Biochemist: The target is an Agenet domain-containing protein from Pentapetalae, with this sequence: MRFKKGTKVEVLSKKEVPSGSWHCAEIISGNGHNYKVRYEAYSNAVDKTIVEMVSRKAVRPCPPALVVSDNWVPGDVVEVFDNFSWKMATILAILEKKYVLVRLLGSSLEFRVSKFDIRVRQSWQDNEWVVIGKVLPNLCSSCI

The starting minibinder is: MTDREAFQRVLLAFDADPLLEPIADDPEKWLRFRRNAQRAIKRYGPDADPLAILAEAVREALQ

Computed backbone of the complex, before any changes:
Amino acid sequence: MRFKKGTKVEVLSKKEVPSGSWHCAEIISGNGHNYKVRYEAYSNAVDKTIVEMVSRKAVRPCPPALVVSDNWVPGDVVEVFDNFSWKMATILAILEKKYVLVRLLGSSLEFRVSKFDIRVRQSWQDNEWVVIGKVLPNLCSSCI
Amino acid sequence: MTDREAFQRVLLAFDADPLLEPIADDPEKWLRFRRNAQRAIKRYGPDADPLAILAEAVREALQ
């Protein structure tokens, strides 16, 4: 697949965690094999545009927003937004007020995240999105 | 201390203030708050006062 200039994408890095992290970016240019991307800015104090040449193999589209009920359970593997990137994590516990305790996949690091910073784990395969590890539930609460 | 740990300290202060419930309950305001808090941690360092980070992040999230 070839990405057009201006397309919002995610770029894989394994520098922070071995299981990988997906960083939001925009396509500036490319030839279908390598792309010049601009990463989303993290701080106004830096006033820097972070631009990098990356291989197509490290680039995917932004995952679609899926309508999924808030019925996460311990053991589910999800993606969490942490330190400016999406990382894979296992849910350890549902906490009060909207927090979930997670452990980063392939790591012993555990911390709280807001339910607003959790998304369905998806894989980009053969120009299609595949939901990994969970059949889409209805809005029914199965917690009873 | 790591940036993640610093953000967790900011969240403790955030949760202790009931006047911030409008941010906590609104996904768009929450996302702005989180982005602003994490940017402030990068600007001032993870050892910065979590109450100062909170105040800056909340001010910008309500605009």

Structural biologist: All the complexes here are computed models, and the binding outcomes are predictions drawn from them rather than measurements.

Biochemist: If the binder takes a swap of arginine 34 to serine, does predicted binding go down?

Structural biologist: Yes, it goes down. Arg34, on the binder's third helix, rests against the target's Phe81 and forms a salt bridge with its Asp117. Serine is too short and uncharged to do the same, which may explain the drop, though this variant cannot be placed reliably on the target. The starting sequence remains the working design.

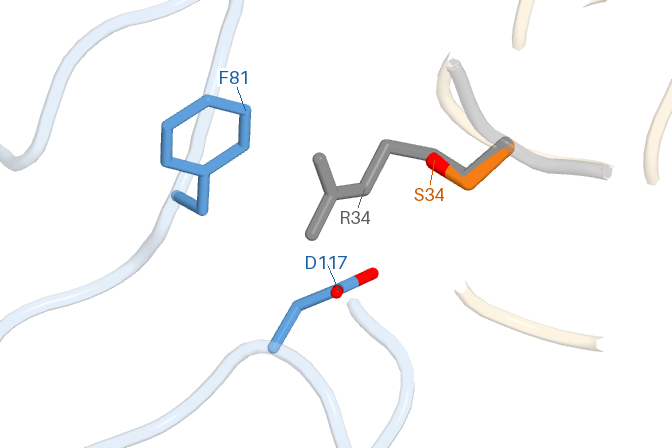
Arginine 34 to serine, laid onto the earlier design's pose, with the old side chain gray, the new one orange, and target residues Phe81 and Asp117 blue. Dashes in these pictures mark polar contacts in a single prediction; the description keeps to bonds found in a majority of the models.

Biochemist: How would you describe the impact of aspartate 26 to phenylalanine?

Structural biologist: Negligible, according to the prediction. Asp26 lies in a binder loop and only grazes the target's Phe116. The new ring finds no lasting partner, so little seems gained or lost, and the working design keeps aspartate.

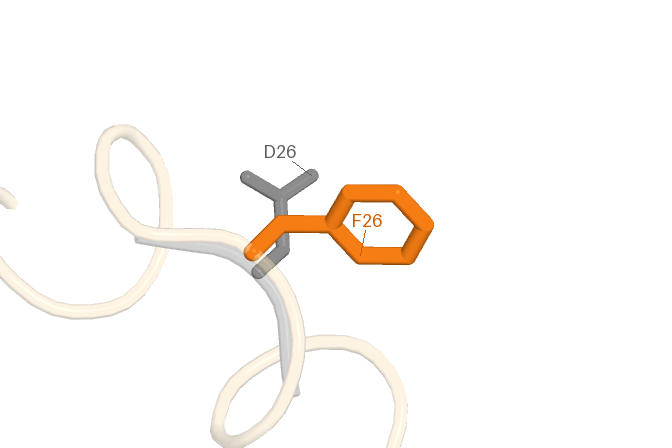
Aspartate 26 to phenylalanine, with no target residue close enough to draw.

Biochemist: Does glutamine 8 to arginine give better predicted affinity than the working design has?

Structural biologist: No, poorer predicted affinity. Gln8, on the first helix, hydrogen bonds to the backbone of the target's Arg112. A longer, positive side chain may sit badly beside that arginine, but there is no dependable model of the complex to check this against. Gln8 stays.

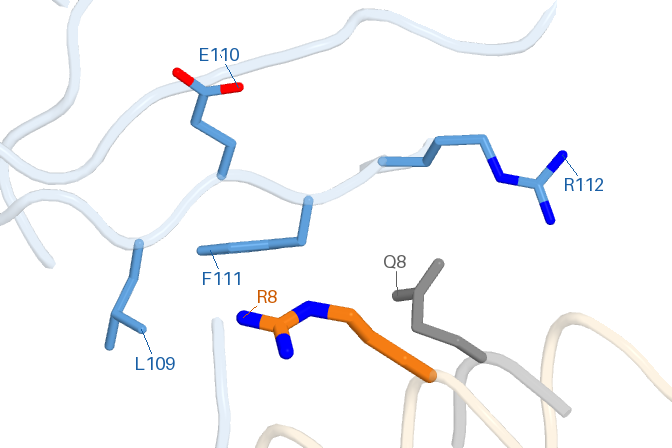
Glutamine 8 to arginine, with target residues Leu109, Glu110, Phe111 and Arg112.

Biochemist: Does leucine 12 to aspartate represent an improvement?

Structural biologist: Yes, a predicted improvement. Leu12, on the first helix, hardly reaches the target's Arg112, whereas aspartate forms a salt bridge with it. The binder's Gln8 gains a hydrogen bond from its backbone to that arginine, while the binder's Asp15 loses its salt bridge to it. Position 12 may be the better place for the countercharge. Asp12 joins the working design.

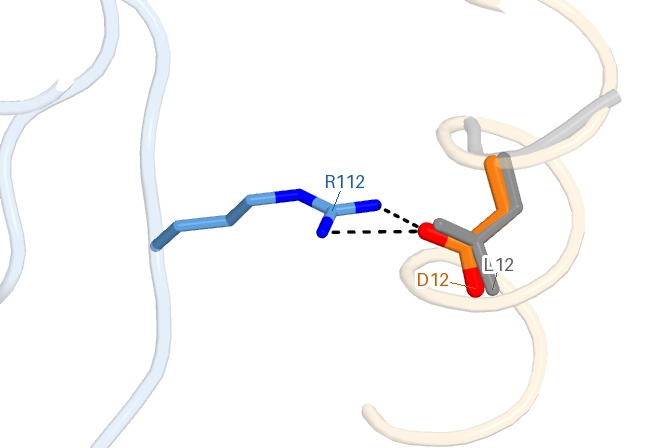
Leucine 12 to aspartate, with the target's Arg112.

Biochemist: Where does arginine 39 to leucine belong: stronger binder, weaker binder or no change?

Structural biologist: Stronger binder, as modelled. In the working design, Arg39 on the third helix lies against the target's Phe84. Leucine keeps that contact and also meets the target's Tyr42 and Ala45. This largely nonpolar patch probably suits a hydrocarbon side chain better than a charged one. The swap is carried forward.

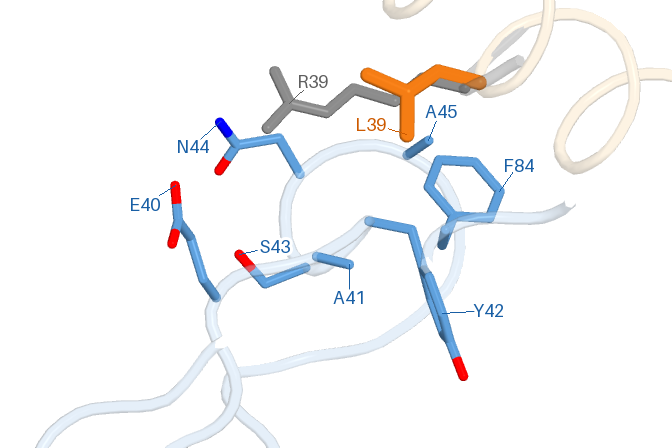
Arginine 39 to leucine, with target residues including Tyr42, Ala45 and Phe84.

Biochemist: True or false: relative to the working design, arginine 43 to tryptophan is expected to favor binding.

Structural biologist: False; predicted binding is about the same. Arg43, farther along the third helix, only brushes the target's Asn44 and Ala45, and tryptophan makes no consistent contact. The position seems too peripheral for a large ring to help, so Arg43 stays.

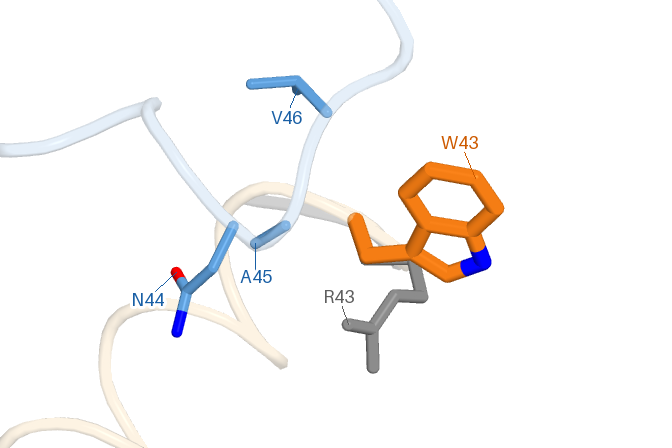
Arginine 43 to tryptophan, with target residues Asn44, Ala45 and Val46.

Biochemist: After a swap of arginine 35 to tryptophan, does computed binding fall?

Structural biologist: No, it is computed to rise. Arg35, also on the third helix, has no regular partner on the target, but tryptophan settles against the target's Phe81 and Phe84. Its broad ring plausibly covers aromatic surface that arginine leaves unused. The binder's Lys42 also gains a hydrogen bond to the target's Asn83. The working design takes Trp35.

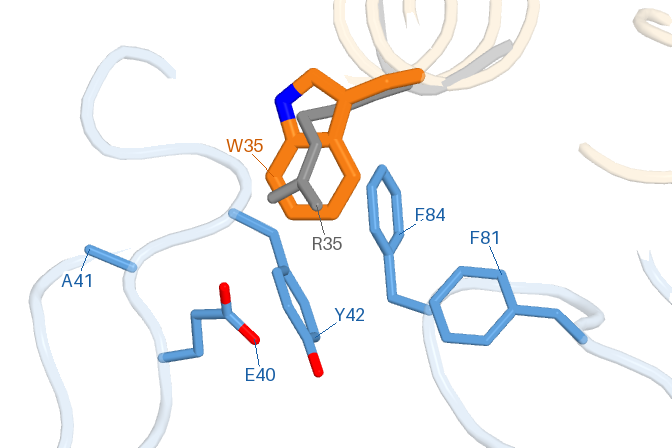
Arginine 35 to tryptophan, with target residues including Tyr42, Phe81 and Phe84.

Biochemist: What impact does tryptophan 30 to tyrosine have?

Structural biologist: A strongly negative one, by prediction. Trp30, on the third helix, lies against the target's Ser114 and Phe116 and hydrogen bonds to its Asp117. Tyrosine retains only the Phe116 contact. Although it too is aromatic and can donate a hydrogen bond, it apparently cannot match the indole's shape or the placement of its NH. Trp30 stays.

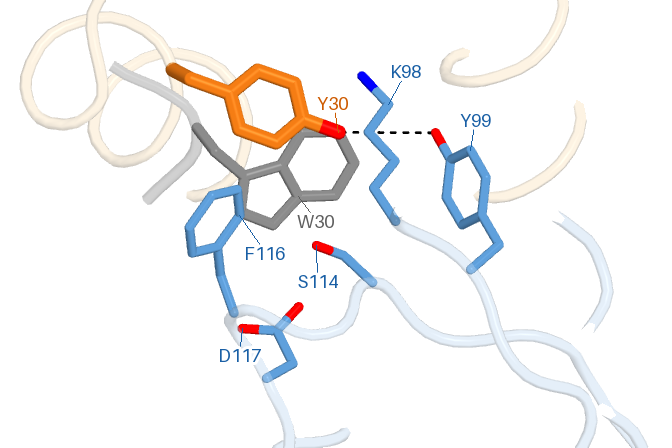
Tryptophan 30 to tyrosine, with target residues including Ser114, Phe116 and Asp117.

Biochemist: Is leucine 19 to serine expected to give better affinity than the working design?

Structural biologist: Yes, better expected affinity. Neither side chain at this second-helix position holds a steady contact with the target, so the contacts don't explain the result. An effect on the binder's own shape or surface is possible, but speculative. Ser19 is carried forward.

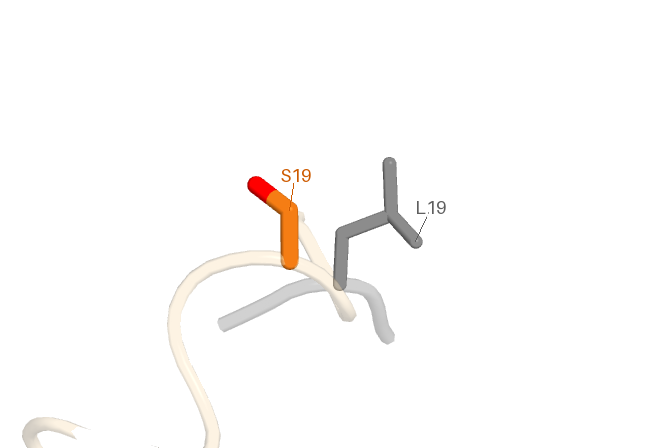
Leucine 19 to serine, with no target residue near enough to show.

Biochemist: Is the design with arginine 34 to glutamine an improvement?

Structural biologist: No, a predicted regression. Glutamine still touches the target's Asp117, but gives up the salt bridge and the packing against its Phe81. A new hydrogen bond from the binder's Gln38 to the backbone of the target's Asn83 apparently fails to compensate. A polar side chain alone seems insufficient here, and Arg34 stays.

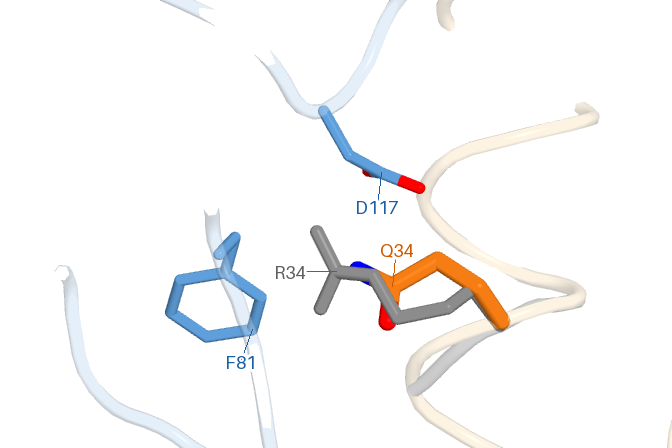
Arginine 34 to glutamine, with target residues Phe81 and Asp117.

Biochemist: How would you sort arginine 34 to tyrosine: stronger, weaker or unchanged?

Structural biologist: A far weaker binder, in the prediction. No trustworthy arrangement of the complex emerges, so tyrosine's contacts are unknown. A ring might seem suited to the target's Phe81, but it offers no positive charge for the target's Asp117, and its rigid bulk may be hard to accommodate. The working design is unchanged.

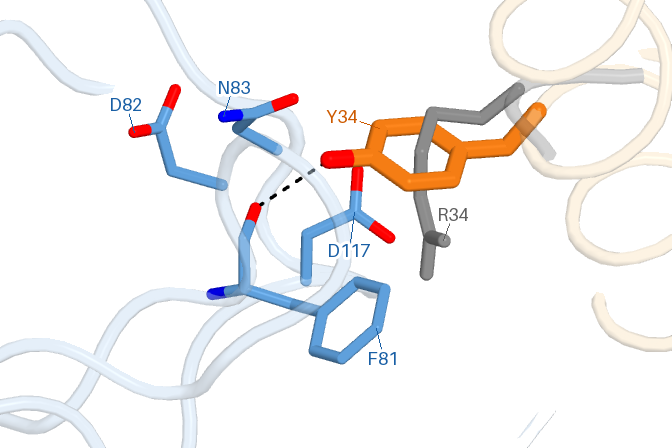
Arginine 34 to tyrosine, with target residues Phe81, Asp82, Asn83 and Asp117.

Biochemist: True or false: aspartate 12 to glutamine would favor modelled binding.

Structural biologist: False; it is predicted to disfavor binding. The salt bridge with the target's Arg112 dwindles to a glancing contact. On the binder, Gln8 loses hydrogen bonds to that arginine and Leu11 stops packing against it, although Asp15 regains its salt bridge. As with leucine, a neutral residue here seems less able to hold the arginine in place. Asp12 stays.

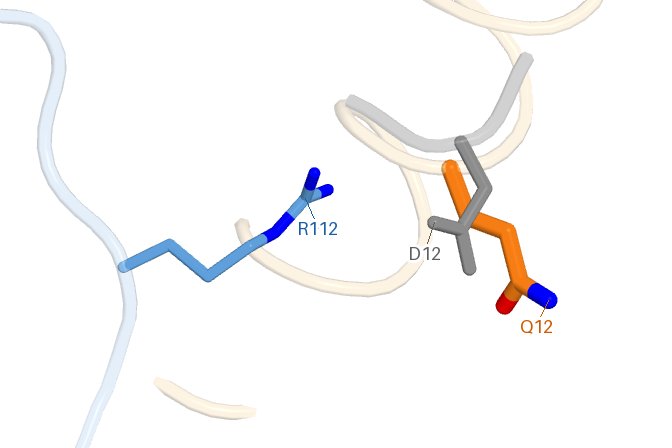
Aspartate 12 to glutamine, with the target's Arg112.

Biochemist: With aspartate 26 to tyrosine, does predicted binding drop?

Structural biologist: Yes, it drops sharply in the prediction. Aspartate's faint touch on the target's Phe116 gives way to no stable contact. Elsewhere, the binder's Arg4 loses its salt bridge with the target's Glu16, and the binder's Gln8 loses hydrogen bonds to the target's Arg112. The binder may shift, but local contacts don't explain why phenylalanine is tolerated in the starting design and tyrosine is so costly in this one. Asp26 stays.

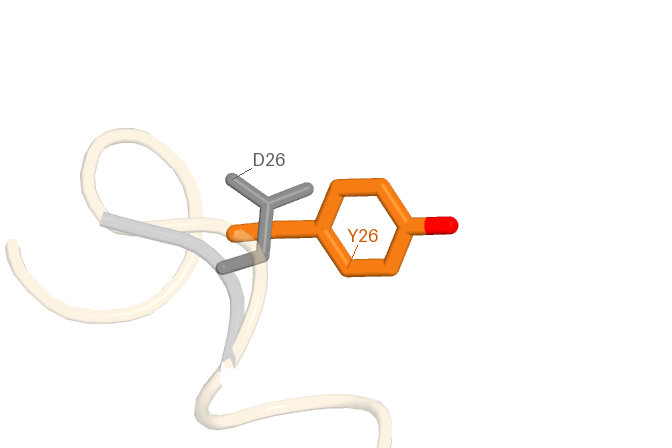
Aspartate 26 to tyrosine, with no target residue within drawing range.

Biochemist: What is the impact of arginine 34 to serine in the current working design?

Structural biologist: Strongly negative, as computed. Serine scarcely reaches the target's Asp117, and both the salt bridge and the contact with its Phe81 are gone. The swaps adopted elsewhere apparently cannot cover for arginine's reach and charge, so Arg34 is retained.

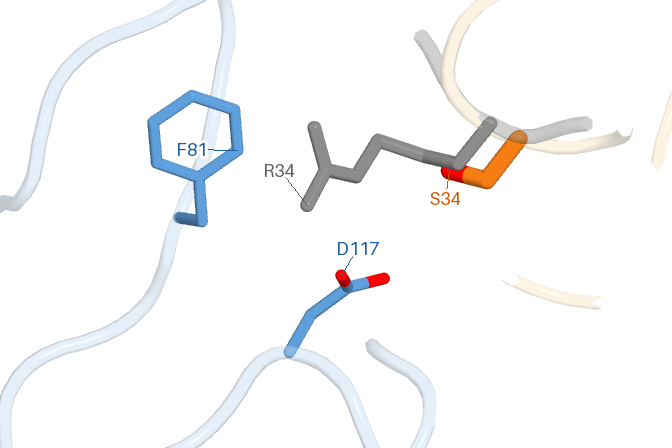
Arginine 34 to serine, with target residues Phe81 and Asp117.

Biochemist: Does aspartate 15 to glutamine give better computed affinity than the working design?

Structural biologist: Yes, better computed affinity. Asp15, on the first helix, has a salt bridge with the target's Lys98 and both packs against and hydrogen bonds to its Tyr99. Glutamine keeps only the packing, and hydrogen bonds to the target's Arg112 instead. The binder's Gln8 now also rests against the target's Phe111 and Arg112, and the binder's Asp25 against the target's Lys98. The neutral amide may allow a closer overall fit that outweighs the lost charge pair. Gln15 is adopted.

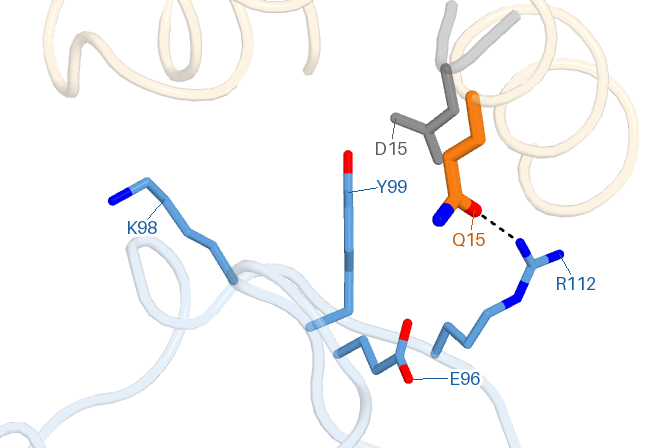
Aspartate 15 to glutamine, with target residues Glu96, Lys98, Tyr99 and Arg112.

Biochemist: Does lysine 42 to isoleucine improve on the working design?

Structural biologist: No; predicted binding is about level. Lys42, on the third helix, hydrogen bonds to the target's Asn83 and leans on its Phe84. Isoleucine loses the bond but contacts the target's Tyr42, Ala45 and Phe84, while the binder's Trp35 reaches the target's Ala41. Added packing seems to offset the lost polar contact. Lys42 stays.

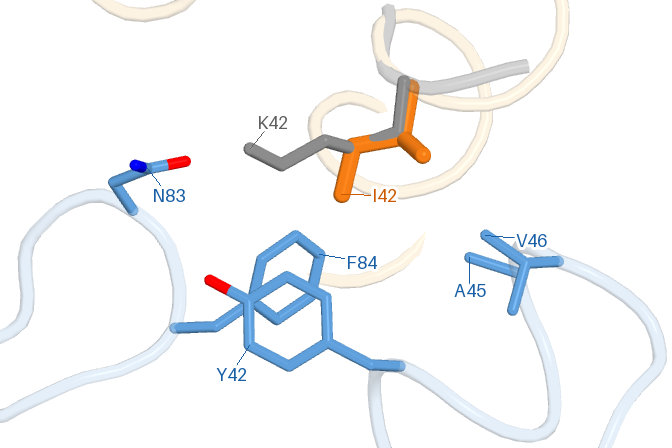
Lysine 42 to isoleucine, with target residues including Tyr42, Ala45, Asn83 and Phe84.

Biochemist: Which design ranks best overall?

Structural biologist: The one combining leucine 12 to aspartate, aspartate 15 to glutamine, leucine 19 to serine, arginine 35 to tryptophan and arginine 39 to leucine. It is predicted to bind far better than the start, with a confidently modelled interface. Its sequence is: MTDREAFQRVLDAFQADPSLEPIADDPEKWLRFRWNAQLAIKRYGPDADPLAILAEAVREALQ

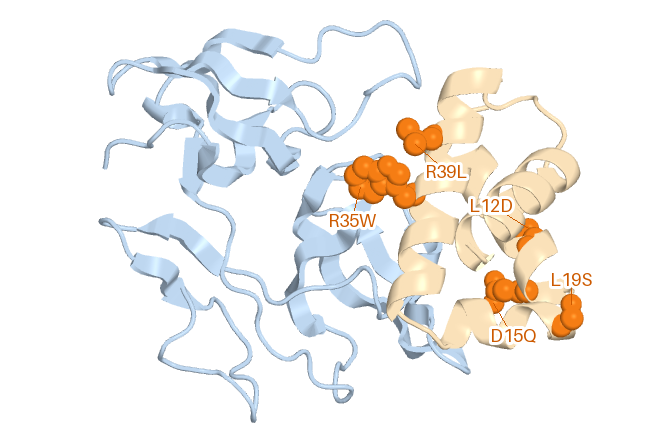
The whole final complex, with the target pale blue, the binder pale orange, and side chains that differ from the start as orange spheres.

Biochemist: What does this target want from a binder?

Structural biologist: On the first helix, the predictions favor polar residues gathered around the target's Arg112: glutamine at 8, a negative charge at 12, and, alongside that charge, glutamine at 15. The binder's Arg4 pairs with the target's Glu16 and Asp82, though no swap tests its importance.

On the third helix, they favor Trp30 and Arg34, which each combine packing with a polar bond to the target's Asp117. They also favor tryptophan at 35 against the target's Phe81 and Phe84, and leucine at 39 beside that same Phe84. Position 42 accepts lysine or isoleucine, and away from the interface, serine is preferred to leucine at 19 for unclear reasons.

The predictions disfavor serine, glutamine or tyrosine at 34, tyrosine at 30, arginine at 8 and losing the charge at 12. Large rings at the fringe positions 26 and 43 find no steady partner and bring no predicted gain, and tyrosine at 26 carries a heavy predicted cost.